# Fitting a minibinder to a glyoxalase-family domain

A phenylalanine on one of the target's strands was the landmark of this site, with aliphatic residues nearby and a methionine-bearing helix alongside. The target was a glyoxalase/fosfomycin resistance/dioxygenase domain-containing protein from Bacillota, and the binder was a 63-residue minibinder. Nothing was measured experimentally: all structures and binding effects were computational predictions.

Target sequence: MKVERLDRLCIGVPDLEEGKAMFGRTMGLEFEFSGEATMPDGKKVKLAISNQGIELLEIPGKEIHFRSFHFKVDGIEKAAEEVRASGINIISEFKVGNMEEKVMDLFGLRAILIDYPGNDPAKAARGEE

Starting binder: SKIVEVDIEFDRPPSPDSPLIRRIITRAIRAAARNGSDELLDALTEFFEANGIRVTVRVRDAS

Folding the sequences together gives this model.
């Protein structure tokens, strides 16, 4: 698997606006994207993305927690093929704006392969070029 | 199994949320150290350091 970089961490939060404020106070982060995505099961989820490398996913009723690492790859279908050949399952696939995402369980580590043009994830989330 | 000791220092002054953010970072680091690779652990440490969070990790076997 050829990984270009660790693109971001995804953190689940019970309230998105409170989560953005917490990370703003503690890490000085700004969230250049805030919006919704539709998951493969049809559920709409609210999320925010900081180009500094944090994604917050709103999960009502659940305390703040670490969810996953997001690895940017070049050629997500080839990367997924290599992951499967190594005996690792791709358990979910979805898209956020221009970002293609595939979820894998890497020995108890939730890891997401992500592919989008450029290196501005908030811009990609908005569906821009 | 591995014992992973994590020390975290924020460059910014403490906030009411610092203990919770420290816990999240510690969990991510431990996941990388136990289930990932040295490359992932290095990338994660570099990522936090670029965001004003110094992370020191010590790993030893608990045999």

The binder's first helix lay against that phenylalanine, target F66, while its second helix covered target L6, L9 and F69. Each candidate was compared with the parent sequence, meaning the best design up to that point. All substitutions were in the binder.

## 1. I24T + A28I + A32Y

On the first helix, I24 packed against target I11, I64, H65 and F66. A28 met target F66 and F69, and A32 grazed F69.

Basically, the substitutions pushed predicted binding downward, and the parent stayed. No reliable bound structure emerged. A hydroxyl in a greasy pocket and extra bulk beside the phenylalanines were both plausible liabilities.

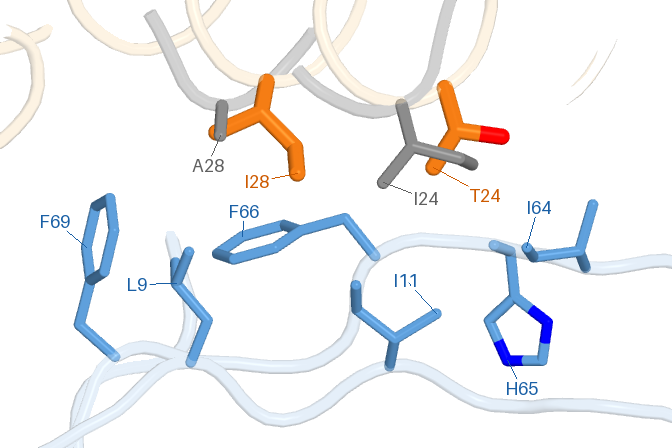
I24T and A28I near target I11, F66 and F69, with old side chains gray, new ones orange and target residues blue. Here and below, any dashes link polar atoms that lie close in one sampled model; the text follows the consensus of the predictions, so the two can differ.

## 2. L20Y + I21M + A31F

Along the same helix, L20 touched target M22 and I64, I21 touched target F23 and T26, and A31 brushed target F66, F69 and L109.

The variant's predicted affinity decreased, so it was set aside. Its placement was uncertain, but two new aromatic rings may have crowded the helix.

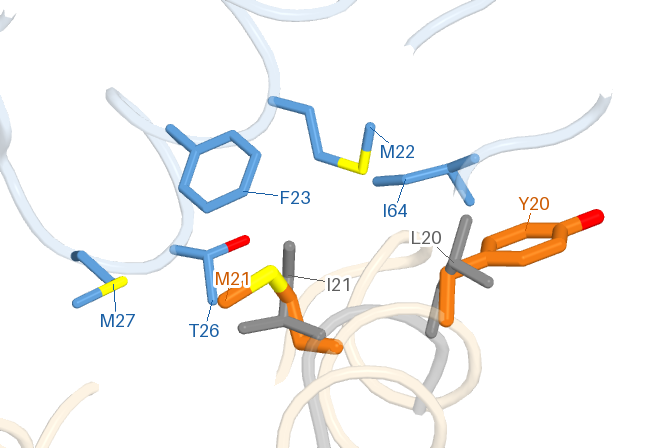
I21M and L20Y near target M22, F23, T26 and I64.

## 3. L20F + L44I + F47A

L20 lay against target M22 and I64. On the second helix, L44 covered target L6, L9 and F69, while F47 covered target L6, L9, G53 and I54.

Modelling suggested poorer binding, and the parent was kept. The complex could not be placed confidently. Removing the F47 ring probably sacrificed hydrophobic coverage, although the other substitutions may have contributed.

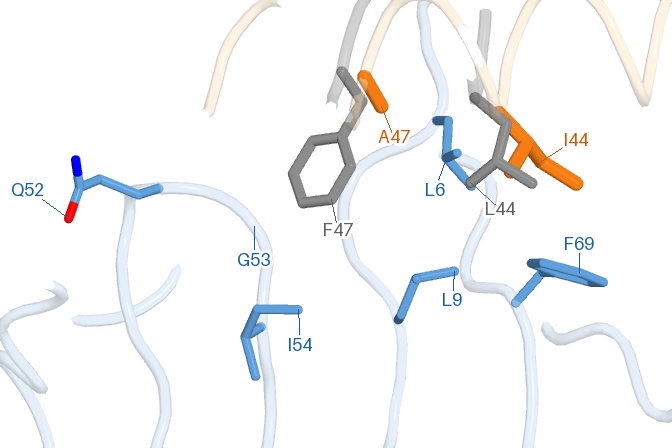
F47A and L44I near target L6, L9, I54 and F69.

## 4. R12W + A28V + F48I

Loop residue R12 rested on target M27 and G28. Binder A28 faced target F66 and F69, and F48, on the second helix, touched target L9.

In summary, predicted binding moved downward, leaving the parent in place. With no dependable pose, the cause remained open, though branched side chains can fit helices less comfortably.

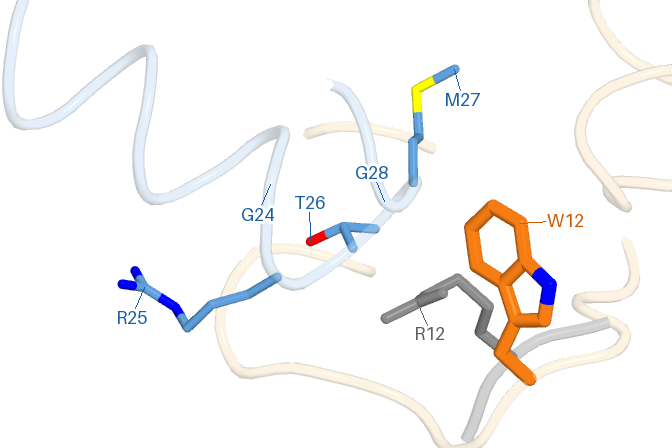
R12W, laid onto the earlier design's pose, near target M27 and G28.

## 5. F10Y + S18Q + A43K

F10, on the first strand, packed against target T26. Helical residues S18 and A43 only skimmed target T26 and L6, respectively.

Here computed binding was diminished, and the candidate was dropped. All the substitutions added polar bulk, which can be costly to bury, but no trustworthy structure was available to check this.

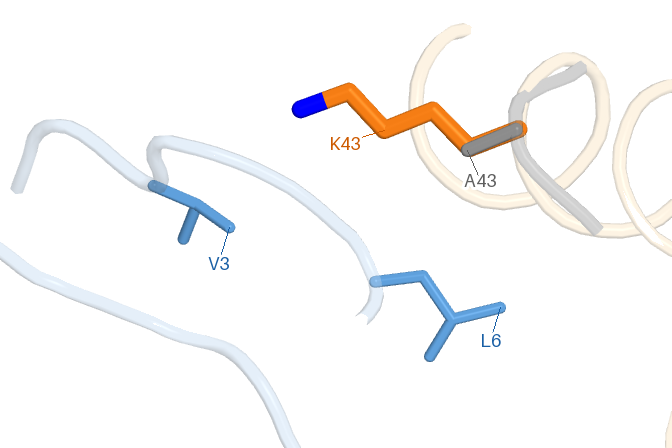
A43K near target V3 and L6.

## 6. F10L + I21H + A32L

F10 and I21 both touched target T26, with I21 also reaching target F23. A32 lay at the edge of target F69.

These substitutions pushed predicted binding downward, and the parent remained. The binding mode was unresolved. Polar histidine may have been a poor replacement for isoleucine against the target's phenylalanine.

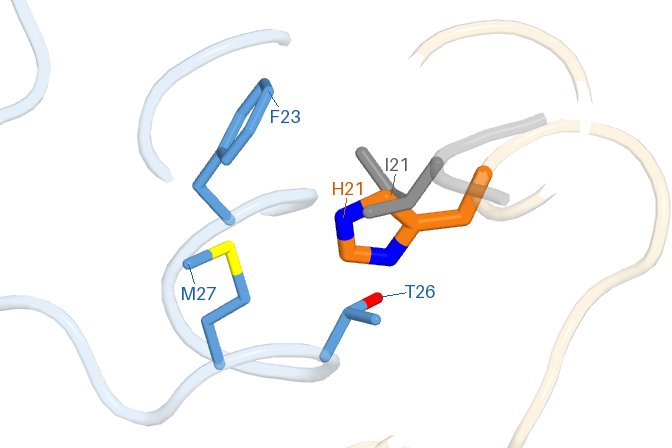
I21H, laid onto the earlier design's pose, near target F23, T26 and M27.

## 7. I24V + A31E + I53V

I24 occupied the pocket formed by target I11, I64, H65 and F66. A31 brushed target F66, F69 and L109, and I53, on the second strand, touched target M27.

The variant's predicted affinity increased greatly, and it became the parent sequence. Both valines retained their partners despite being a carbon smaller. E31 packed against target F66, as did the unchanged binder R27. Trimming may have let the helix settle while glutamate's methylenes covered the ring, but no substitution could be credited individually.

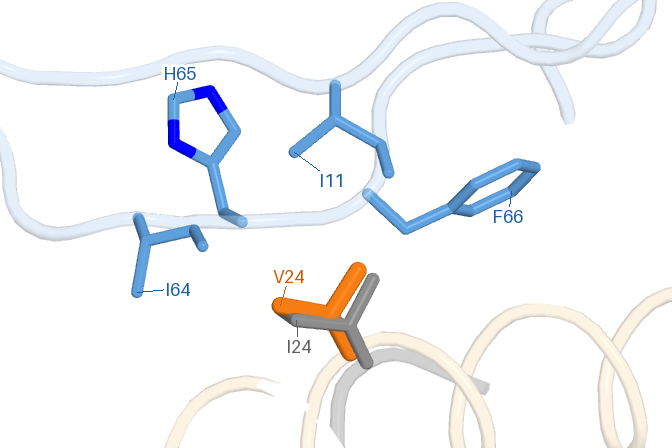
I24V near target I11, I64, H65 and F66.

## 8. P13G + V24A + G36D

V24 sat among target I11, I64, H65 and F66. Neither P13, in a loop, nor G36, on the first helix, touched the target consistently.

The calculation suggested much poorer binding, so the parent stood. No convincing pose was found. Alanine may have underfilled the pocket, while exchanging proline and glycine residues could have disturbed the backbone.

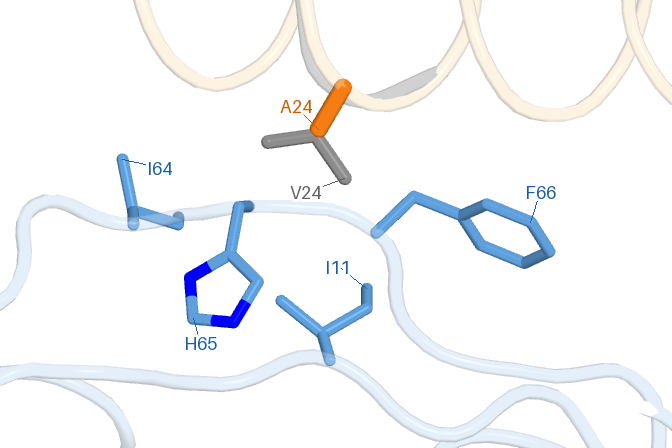
V24A, laid onto the earlier design's pose, near target I11, I64, H65 and F66.

## 9. I21H + I25Y + R27G

On the first helix, I21 met target F23 and T26, I25 grazed target M27, and R27 lay against target F66.

Overall, the predicted direction was sharply downward, and the candidate was discarded. As with the earlier I21H combination, its pose was unreliable. Glycine also removed the side chain covering target F66 and may have loosened the helix.

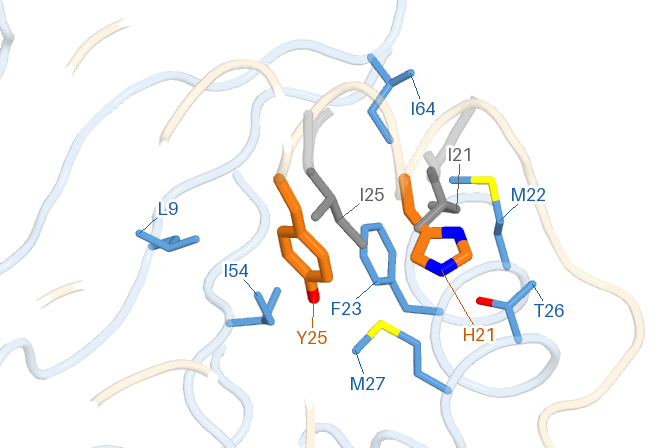
I21H and I25Y near target F23, T26 and M27.

## 10. R34H + N51L

R34, on the first helix, had no lasting target contact. N51, on the second, hydrogen-bonded to target Q52, including its backbone.

Here predicted binding was enhanced, and both substitutions were carried forward. L51 traded the hydrogen bonds for packing against target M27, Q52 and I54. Binder F10 gained target M27, and F47 gained target R8. Because H34 still made no steady contact, leucine's fit to this hydrophobic patch was the likelier explanation, though it was not tested alone.

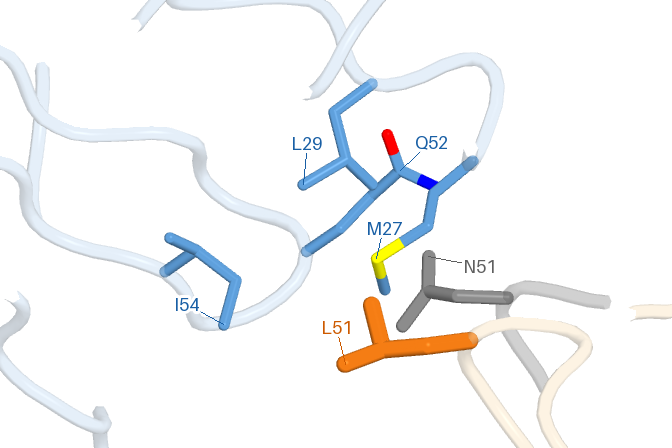
N51L near target M27, L29, Q52 and I54.

## 11. S18A + F47A + L51R

S18 skimmed target T26. F47 spanned target L6, R8, L9, G53 and I54, and L51 touched target M27, Q52 and I54.

Basically, this set drove predicted binding far downward, and the parent was retained. A18 still skimmed target T26, but A47 had no steady partner. R51 packed on target Q52 and hydrogen-bonded to its backbone, while losing target M27 and I54. That bond and a new contact between binder E31 and target L109 apparently could not replace the hydrophobic coverage.

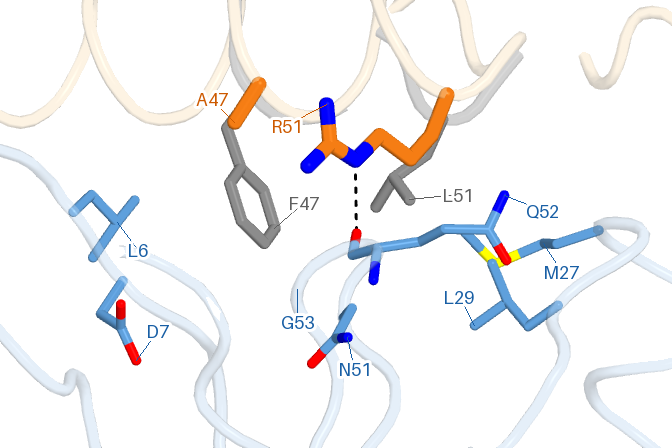
L51R and F47A near target L6, M27, Q52 and G53.

## 12. A28I + A43W + V53F

In this parent, A28 touched target F66, A43 grazed target L6, and V53 rested on target M27.

The variant's predicted affinity fell steeply, and it went no further. I28 reached target L9, F66 and F69, W43 reached target V3 and F71, and F53 kept target M27. However, binder F10, R12 and V24 lost target M27, G28 and H65, respectively. The larger side chains may have gained local contacts by levering the binder out of position.

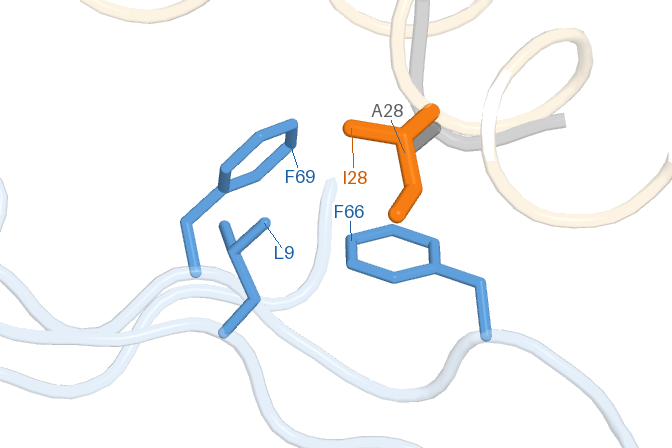
A28I near target L9, F66 and F69.

## 13. S15T + S18G + L20A

Loop residue S15 hydrogen-bonded to target T26, which S18 barely reached. L20 packed against target M22 and I64.

Modelling suggested better binding, making this the new parent. T15 kept the hydrogen bond and added packing against target R25 and T26, plausibly through its extra methyl group. G18 still grazed target T26, and A20 only brushed leucine's former partners. Close packing at position 20 therefore seemed dispensable, although the gain belonged to the combination.

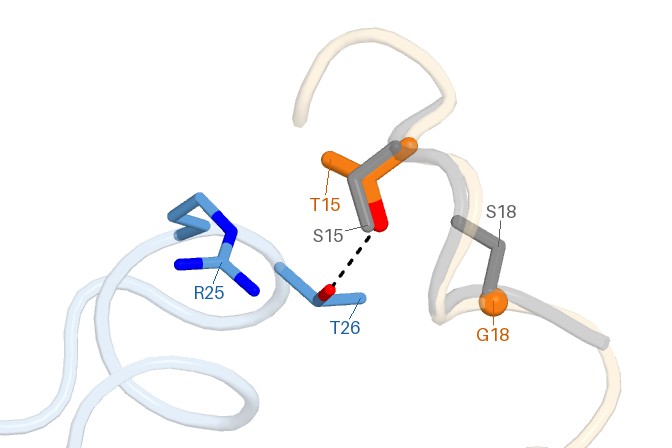
S15T and S18G near target R25 and T26.

## 14. R27Q + A43E

Binder R27 lay against target F66, and A43 barely reached target L6.

In summary, predicted binding was about unchanged, and the parent was kept. Q27 and E43 packed on target F66 and L6, respectively, each hydrogen-bonding to its partner's backbone. Binder E31 also gained target L109. The new bonds may merely have repaid the cost of removing water from polar groups.

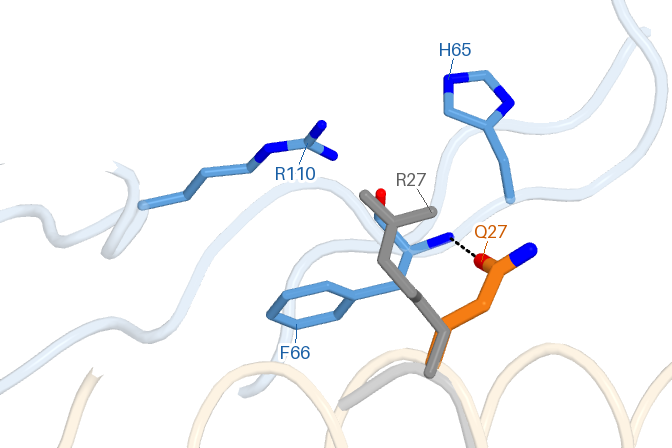
R27Q near target H65, F66 and R110.

## 15. S1G + A32V

S1, at the amino terminus, made no steady target contact. A32, on the first helix, grazed target F69.

Here computed binding was diminished, so neither substitution was adopted. G1 still had no steady partner, while V32 packed on target F69. On the second helix, L40 lost target F69, L44 lost target L9, and F47 lost target I54. Valine may have nudged that helix away.

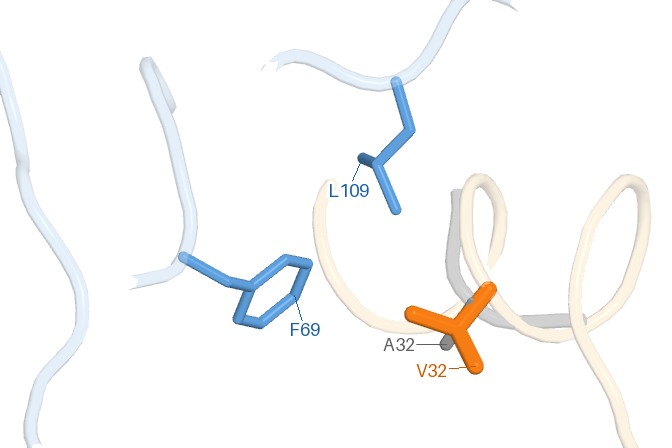
A32V near target F69 and L109.

## 16. D17M + A28F

On the first helix, D17 touched target M22 and formed a salt bridge with target R25. A28 faced target F66 and F69.

The pair pushed predicted binding far downward, and the parent survived. No credible pose emerged. Methionine could not form the salt bridge, and phenylalanine probably crowded the target's rings, but their effects could not be separated.

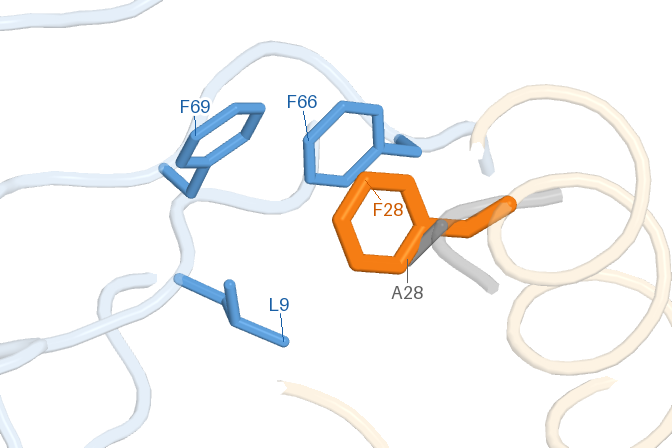
A28F near target L9, F66 and F69.

## The final design

Candidate 13 was the best overall, carrying S15T + S18G + L20A + I24V + A31E + R34H + N51L + I53V. Its interface was modelled confidently, and its predicted binding was far better than that of the starting binder.

Final binder: SKIVEVDIEFDRPPTPDGPAIRRVITRAIREAAHNGSDELLDALTEFFEALGVRVTVRVRDAS

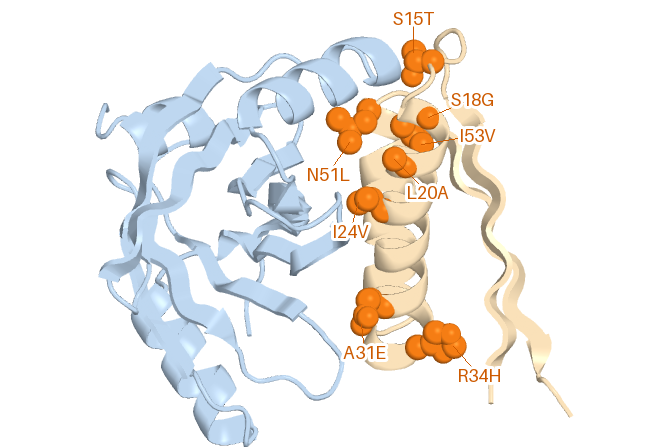
The whole final complex, with the target pale blue, the binder pale orange and side chains that differ from the start as orange spheres.

## What this target wanted

The predictions favored a closely fitted hydrophobic face. On the first helix, that meant isoleucine at 21 against target F23 and T26, valine at 24 against target I11 and I64, and alanine at 28 against target F66 and F69. Long polar side chains at 27 and 31 covered target F66.

On the second helix, the favored design placed L40, L44 and F48 over the target's strands, an aromatic ring at 47 across target L6, L9 and I54, and leucine at 51. Binder F10, R12, L51 and V53 surrounded target M27. At the rim, threonine at 15 hydrogen-bonded to target T26, and aspartate at 17 paired with target R25.

The predictions disfavored combinations that enlarged 28 or 32, put aromatic rings at 20, replaced I21, reduced 24 or 47 to alanine, or placed arginine at 51. Because substitutions always came in groups, these preferences remained inferences. Added contacts tended to accompany better predicted binding only when the surrounding hydrophobic packing was preserved.